Interviewer: What chemical problem does this site on YigI, a medium/long-chain acyl-CoA thioesterase from Actinomycetota, pose for an antibody?

Designer: It mixes hydrophobic side chains with charges of both signs, so a binder must cover the greasy parts without burying a charge unpaired. Every structure and binding outcome here is a model's prediction, not a measurement.

Interviewer: The target sequence is: MPGQAIDDLTAWLGLTWESAERVRLTIRPELINPAGLLAGPVAYAMVDYSMGSALWQQRSKGERIATIGISINYVQTARGGDVICESVVDRRNDRVAVLRSEVHHEDGRLLATAVGSFAIFPRERLRGFERGPAFPNA

The starting antibody Fv is: VH: EVQLLESGGGLVQPGGSLRLSCAVSGITYDISYMNWVRQAPGKGLEWIGIIGSGGGTQYATWAKGRFTISRDNSKNTVYLQMNSLRAEDTAVYYCARLRVDYRFGSYIDLWGQGTLVTVSS VL: DIQMTQSPSSVSASVGDRVTITCQSSPSENNIDVSWYQQKPGKAPKLLIYEYDDLESGVPSRFSGSGSGTDFTLTISSLQPEDFATYYCGGGPTFLQPGTFGGGTKVEIK

Structure prediction before any mutation:
Amino acid sequence: MPGQAIDDLTAWLGLTWESAERVRLTIRPELINPAGLLAGPVAYAMVDYSMGSALWQQRSKGERIATIGISINYVQTARGGDVICESVVDRRNDRVAVLRSEVHHEDGRLLATAVGSFAIFPRERLRGFERGPAFPNA
Amino acid sequence: EVQLLESGGGLVQPGGSLRLSCAVSGITYDISYMNWVRQAPGKGLEWIGIIGSGGGTQYATWAKGRFTISRDNSKNTVYLQMNSLRAEDTAVYYCARLRVDYRFGSYIDLWGQGTLVTVSS
Amino acid sequence: DIQMTQSPSSVSASVGDRVTITCQSSPSENNIDVSWYQQKPGKAPKLLIYEYDDLESGVPSRFSGSGSGTDFTLTISSLQPEDFATYYCGGGPTFLQPGTFGGGTKVEIK
């Protein structure tokens, strides 16, 4: 359900959270690439958002997070149905976290795997920008 | 500045329906997520639901089925349709902006002045 | 759904007093951004503090927030005449949780 108030991209994708570590998406025609297959960027978005929410669930007071990098390998394709992404925080300290994800079709097929790293930093670094829009003026 | 103005409140009989509007004015590109919140006389604040710029909604469990949030982006207006109204729905109804601060941080930072709905025979 | 239990329901205090209001969230396994709001009679709520301890622009420094885990506190270090109002804690909505508010704390002149 897009009513989870994350942002417009998750709403448009139809991304829903079953837990902080697990997201689901129903494949629609708008998400299909020219070859007739689920577009790779969709699976990447599922990975990035579920890694982010998994780490966010474990945050300490005043922590903020940002993606450093994600490496994704596409293993199998899909044309329709539901896709599920599960992410795990493998290890973290006060500055970085390492995560992994698997993307599965509802029929059990493995569609993608990923590893990622996230920066962890104090909210104080953002103090001058915490309330302003993140977007360019216009 | 961004300003929120609710309208459409008034007296309605039990079982009736009413549609509230929330007009958004000022610099508006950051109105992606808009909430409805109500406050019965002498009582606290109660969250009703939220709508995103793409039309996705989420509701409090008690509001599902009777209340529907919609929006018209061409008019910068958000609506609350209320059906099957009861005396306990008497309240001031506020629209409110959700600020999404950095990836997952969020809080309500701007409130309208509210519109009173009275449900009475 | 997240529930916010706020206490006390009211406090009677004098100008210059230190006032402390608490808010407890449940269930404990969710990490939420607690905000604090001030509401004067006949007016809409106004944001004071977000992320449990960050002060909204224009809010006097006598207001402060703190919290850990599920326990959150709003403190007014030296109460002023304009601070007599009702205060609410709030949380969400988020990707997992609907929005919620505490029951409110009325701060009254003694």
């Amino acid at each position: 359900m897009p009513g989870q108030a994350i942002d417009d991209l998750t709403a448009w994708l139809g991304l829903t959270w079953e837990s902080a570590e697990r997201v689901r998406l129903t494949i629609r025609p708008e998400l299909i690439n020219p070859a007739g297959l689920l577009a790779g960027p969709v699976a990447y978005a599922m990975v990035d958002y579920s890694m982010g929410s998994a780490l966010w669930q474990q945050r300490s007071k005043g922590e903020r997070i940002a993606t450093i990098g994600i490496s994704i390998n596409y293993v199998q394709t899909a044309r329709g149905g539901d896709v599920i992404c599960e992410s795990v925080v493998d290890r973290r300290n006060d500055r970085v976290a390492v995560l992994r994800s698997e993307v599965h079709h509802e029929d059990g097929r493995l569609l993608a795997t990923a590893v990622g790293s996230f920066a962890i930093f104090p909210r104080e670094r953002l103090r001058g920008f915490e309330r302003g829009p993140a977007f360019p003026n216009a | 500045e961004v300003q929120l103005l609710e309208s459409g409140g008034g007296l309605v009989q039990p079982g009736g329906s009413l549609r509230l509007s929330c007009a958004v004015s000022g610099i508006t590109y950051d109105i992606s997520y808009m909430n409805w919140v109500r406050q019965a006389p002498g009582k606290g604040l109660e969250w009703i639901g939220i709508i995103g710029s793409g039309g996705g909604t989420q509701y409090a469990t008690w509001a599902k089925g009777r209340f529907t949030i919609s929006r018209d982006n061409s008019k910068n207006t958000v609506y609350l349709q209320m059906n099957s109204l009861r005396a306990e729905d008497t309240a001031v109804y506020y629209c409110a902006r959700l600020r999404v601060d950095y990836r997952f941080g969020s809080y309500i930072d701007l409130w309208g002045q509210g519109t009173l709905v009275t449900v009475s025979s | 759904d997240i529930q916010m239990t706020q206490s006390p329901s009211s406090v009677s205090a004098s100008v210059g007093d230190r006032v402390t209001i608490t808010c407890q969230s449940s269930p404990s396994e969710n990490n939420i951004d607690v905000s604090w709001y001030q509401q004067k009679p006949g007016k809409a709520p106004k944001l004071l503090i977000y992320e449990y301890d960050d002060l909204e622009s224009g809010v006097p420094s006598r207001f402060s927030g703190s919290g850990s885990g599920t326990d959150f506190t709003l403190t007014i270090s030296s109460l002023q005449p304009e601070d007599f109002a009702t205060y609410y804690c709030g949380g969400g909505p988020t990707f997992l949780q609907p929005g919620t508010f505490g029951g409110g704390t009325k701060v009254e002149i003694k």

How do we refer to residues?

Designer: Numbering runs sequentially along each chain, not by an antibody scheme. Antibody residues carry VH or VL, and the rest are the target's. Each step is built on and compared with the reference, the best design so far.

Interviewer: What does VL Asp54Ser do?

Designer: Predicted binding is about the same, so the reference stays. In CDR-L2, the aspartate forms salt bridges with Arg123 and Arg127, whereas serine only grazes Arg123. VL Asp53 switches from Lys61 to Arg123, which may compensate.

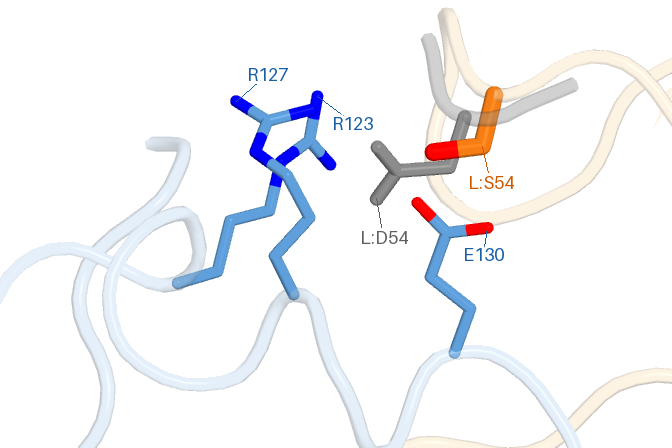
VL Asp54Ser is shown near Arg123, Arg127 and Glu130, with the old side chain gray, the new one orange and target residues blue. The close-ups each come from a single predicted structure, whose polar contacts are dashed; the text goes by what most predictions agree on, which may be fewer bonds.

Interviewer: And VL Leu96Pro, in CDR-L3?

Designer: It is predicted to bind more weakly and is dropped. Leucine rests against Trp17, Ser19 and Ala20, while the proline cannot be placed reliably. Its ring restricts the backbone and may disturb the loop.

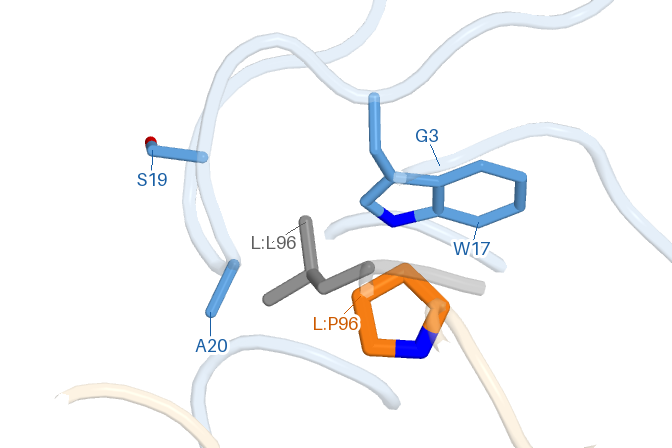
VL Leu96Pro is shown with Gly3, Trp17, Ser19 and Ala20.

Interviewer: How about VL Asp54Asn?

Designer: The prediction hardly moves, and the reference stands. Asparagine keeps the shape without the charge, losing the salt bridges and only brushing Arg123. As with serine, this suggests the charge is dispensable, perhaps because exposed ion pairs compete with water.

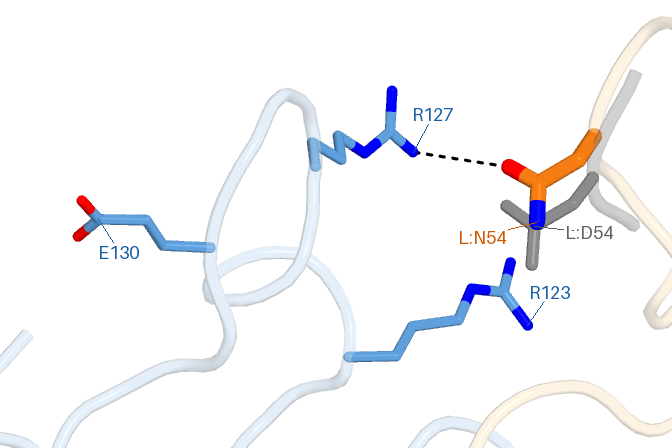
VL Asp54Asn is shown with Arg123, Arg127 and Glu130.

Interviewer: What happens with VH Tyr102Asp, in CDR-H3?

Designer: This design is predicted to bind more tightly and becomes the reference. Tyrosine lies against Arg64, Ile65 and Leu126. Aspartate sits against Trp56 and Arg64 and preserves the hydrogen bond to the Ile65 backbone. The antibody repositions, with VL Glu51 gaining a salt bridge to Lys61. A small acid plausibly suits this basic neighborhood better than a bulky ring.

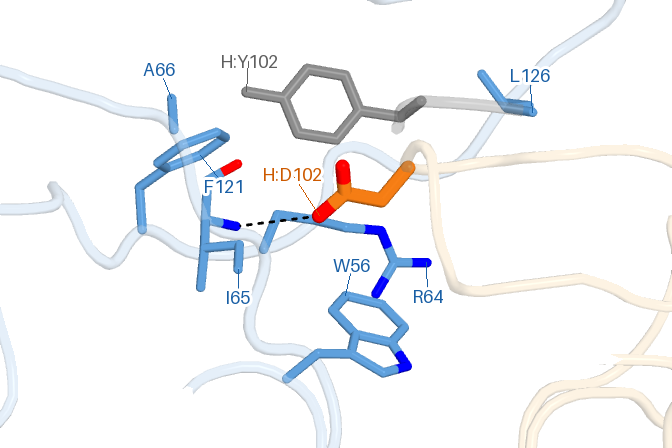
VH Tyr102Asp is shown with Trp56, Arg64, Ile65 and Leu126.

Interviewer: What about VH Ser32Tyr + VH Asp101Leu + VL Leu96Tyr?

Designer: Together they leave predicted binding about level, and none is kept. VH position 32, in CDR-H1, stays out of steady contact. VH Leu101 gives up salt bridges to Arg64 and Arg123 and touches Glu130, while VH Asp102 now pairs with Arg64. VL Tyr96 keeps Trp17 and trades Ser19 and Ala20 for Ser53. Gains and losses may cancel in the altered pose.

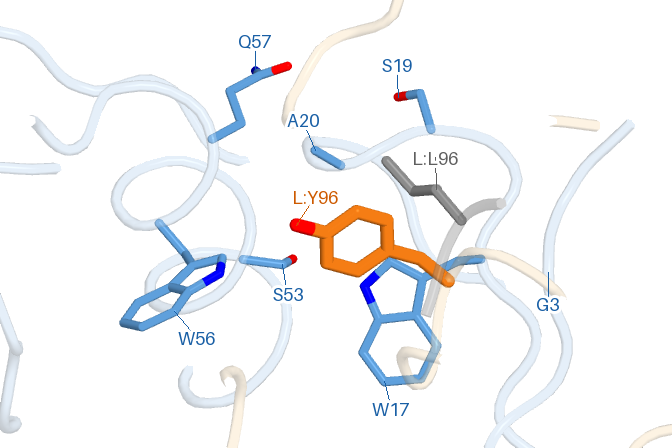
VL Leu96Tyr is shown with Trp17, Ser19, Ala20 and Ser53.

Interviewer: And VH Gly52Phe + VL Ile32Leu + VL Tyr52Asp?

Designer: Much tighter binding is predicted, and all three enter the reference. In CDR-H2, glycine makes no lasting contact, but phenylalanine covers Ala5, Ile6, Asp7 and Asp8 near the target's N-terminus. VL position 32, in CDR-L1, is uninvolved either way, and VL position 52 loses its contact with Lys61. The ring's added coverage is a likely explanation, but the pose also changes and this step cannot separate the substitutions.

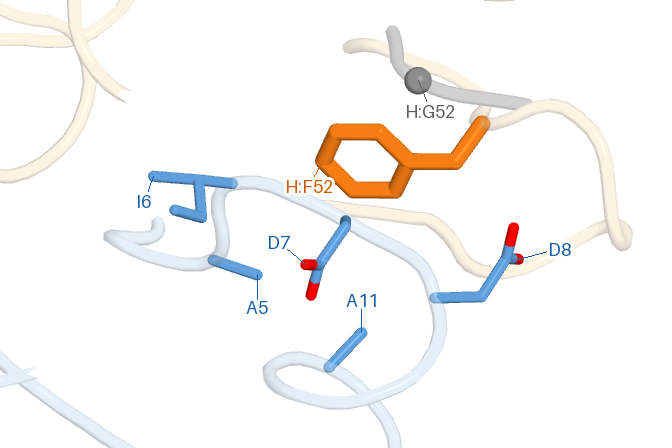
VH Gly52Phe is shown with Ala5, Ile6, Asp7, Asp8 and Ala11.

Interviewer: Does VH Arg97Ile matter?

Designer: Not appreciably for predicted binding, so it is left out. Neither side chain, at the base of CDR-H3, holds a contact with the target. The complex adjusts and adds contacts with Lys61 and Gln4 elsewhere, to no evident benefit.

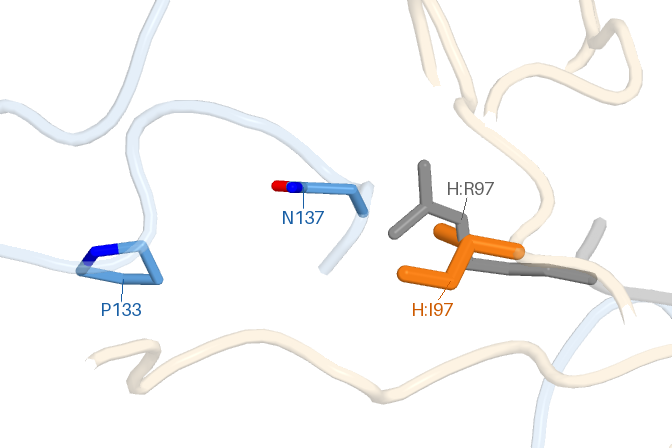
VH Arg97Ile is shown with Pro133 and Asn137.

Interviewer: What comes of VH Gly54Arg + VL Asp53Tyr + VL Phe95Ile?

Designer: The combination is predicted to bind far more weakly and is set aside. VH Arg54 retains the backbone hydrogen bond to Asp8 and leans on that residue, without a salt bridge. VL Tyr53 forfeits the salt bridge to Lys61. In CDR-L3, VL Phe95 spans Trp17, Ala20, Ser53 and Trp56, and isoleucine keeps only Trp17 of these, turning toward Gln4 and Ile6. Lost charge pairing and lost aromatic coverage could both contribute.

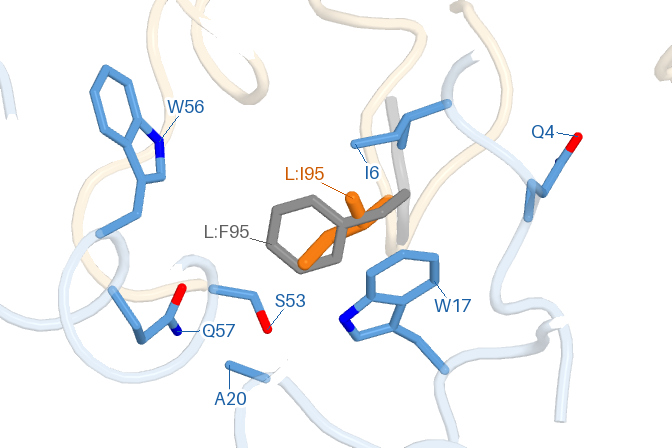
VL Phe95Ile is shown with Gln4, Ile6, Trp17, Ala20, Ser53 and Trp56.

Interviewer: And VH Phe104Ser + VH Gly105Ile + VH Asp109Tyr, all in CDR-H3?

Designer: Predicted binding is much weaker, so the reference holds. VH Phe104 nestles among Ile6, Gly52, Ser53 and Trp56, whereas serine reaches only Trp56. VH Ile105 adds bulk against Trp56 and Arg64, and VH position 109 has no stable contact before or after. Removing the ring probably leaves a hydrophobic gap, though crowding by the isoleucine could matter too.

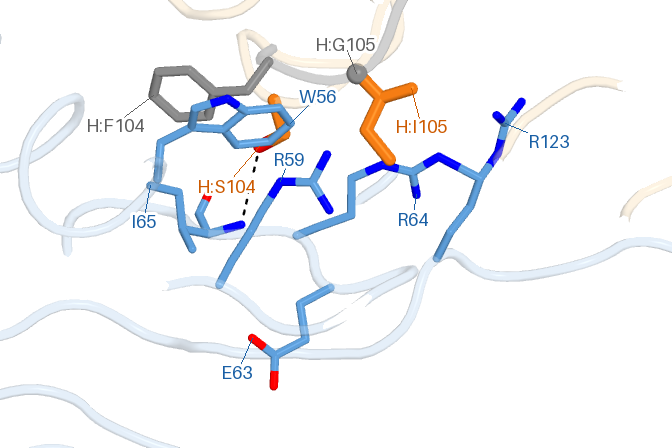
VH Phe104Ser + VH Gly105Ile is shown with Trp56, Arg64 and Ile65, the old binder overlaid on the new pose.

Interviewer: What does VH Phe52Lys do?

Designer: It is predicted to bind far more weakly, and phenylalanine stays. Lysine still lies along Ala5, Ile6 and Asp7 but loses Asp8, and it forms no salt bridge with either acid. As the antibody moves, VH Gly55 and VH Gly56 lose their backbone hydrogen bonds to Asp8. This lone substitution suggests that a broad ring supports the loop better than a flexible positive chain.

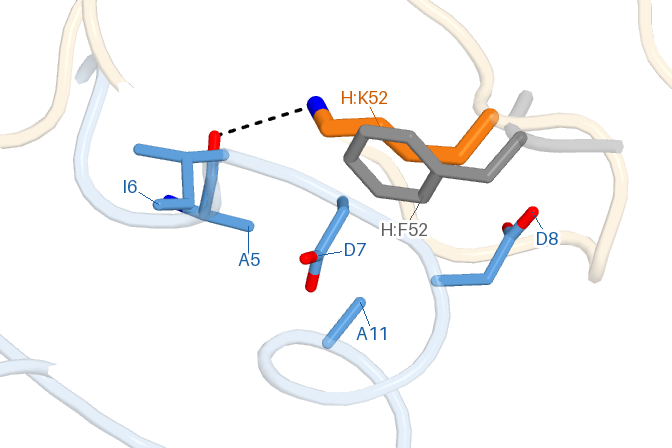
VH Phe52Lys is shown with Ala5, Ile6, Asp7, Asp8 and Ala11.

Interviewer: How does VH Gln58Arg + VH Tyr107Val + VL Phe95Ile fare?

Designer: Weaker binding is predicted, and it is not adopted. VH Arg58, in CDR-H2, adds a hydrogen bond to the Gly3 backbone and contact with Gln4. VH position 107 engages nothing consistently. VL Ile95 again loses Ala20 and Trp56 while gaining Ile6. Both designs with this isoleucine do worse, which casts suspicion on it, but it never appears alone.

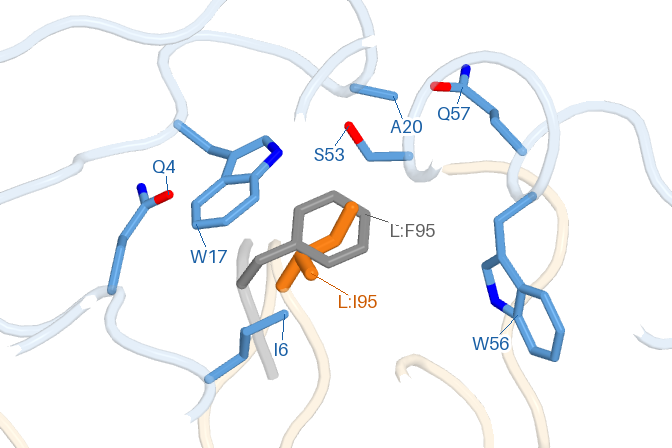
VL Phe95Ile is shown with Ile6, Trp17, Ala20, Ser53 and Trp56.

Interviewer: And VH Tyr29Leu, in CDR-H1?

Designer: The predicted strength is essentially unchanged, as is the reference. The tyrosine touches Pro133 in the starting design but has no persistent partner by now, and neither does leucine.

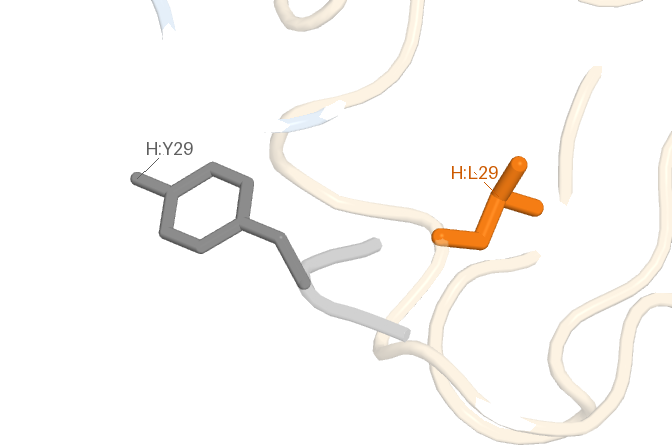
VH Tyr29Leu is shown with the old binder overlaid on the new pose and no target residue near enough to draw.

Interviewer: What about VL Asp54Tyr?

Designer: It is predicted to bind about as tightly and is not carried forward. The aspartate here pairs with Lys61 and Arg123. Tyrosine instead hydrogen-bonds to Arg123 and lies against it and Arg127, while VL Asp33 takes over pairing with Lys61. Such interchangeable partners may explain why serine, asparagine and tyrosine are all tolerated.

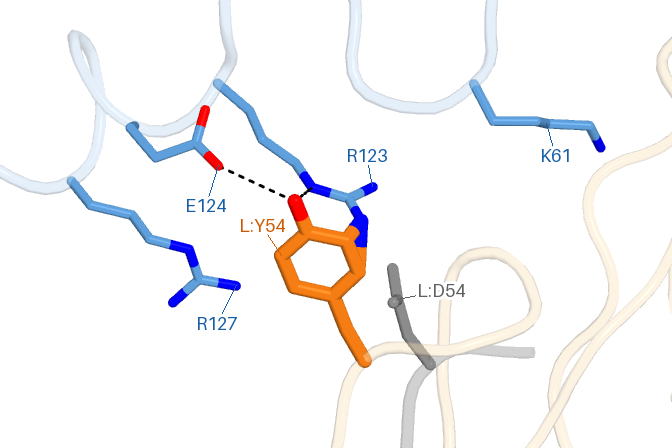
VL Asp54Tyr is shown with Lys61, Arg123, Glu124 and Arg127.

Interviewer: And VL Gln97Arg, in CDR-L3?

Designer: This one is predicted to bind far more tightly and becomes the reference. Glutamine has no regular partner, but arginine lies against Ile6 and hydrogen-bonds to its backbone. The antibody resettles, bringing VL Asn31 against Gln57. Arginine's length probably lets it combine nonpolar contact with a polar anchor.

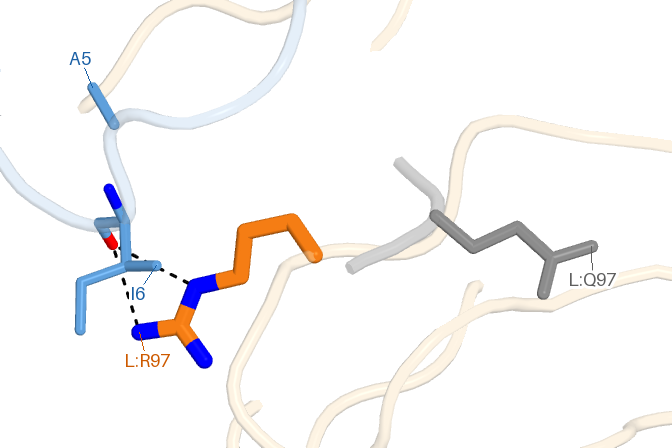
VL Gln97Arg is shown with Ala5 and Ile6, the old binder overlaid on the new pose.

Interviewer: Which design is best overall?

Designer: The one carrying VH Gly52Phe + VH Tyr102Asp + VL Ile32Leu + VL Tyr52Asp + VL Gln97Arg. It is predicted to bind far more tightly than the start, with a confidently modelled interface.

Its sequence is: VH: EVQLLESGGGLVQPGGSLRLSCAVSGITYDISYMNWVRQAPGKGLEWIGIIFSGGGTQYATWAKGRFTISRDNSKNTVYLQMNSLRAEDTAVYYCARLRVDDRFGSYIDLWGQGTLVTVSS VL: DIQMTQSPSSVSASVGDRVTITCQSSPSENNLDVSWYQQKPGKAPKLLIYEDDDLESGVPSRFSGSGSGTDFTLTISSLQPEDFATYYCGGGPTFLRPGTFGGGTKVEIK

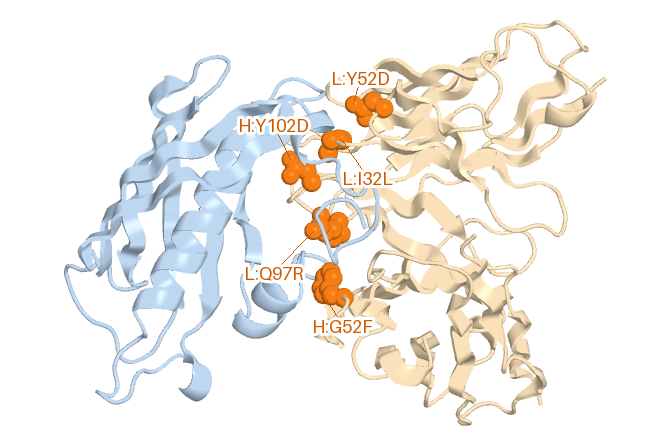
The whole final complex is shown with the target pale blue, the binder pale orange and side chains that differ from the start as orange spheres.

Interviewer: So what does this target want from a binder?

Designer: The predictions favor gripping its N-terminal stretch, with a ring at VH 52, the adjoining backbone bonded to Asp8, and arginine at VL 97 against Ile6. They favor a small acid at VH 102 beside Arg64. The best design also retains VH Arg103 paired with Asp48, CDR-L2 acids facing Lys61, Arg64 and Arg123, and hydrophobic side chains at VH 104 against Trp56 and at VL 95 and 96 against Trp17. VL 54 is permissive. The predictions argue against lysine at VH 52, proline at VL 96 and, on the less direct evidence of combined substitutions, shrinking VH Phe104 or VL Phe95.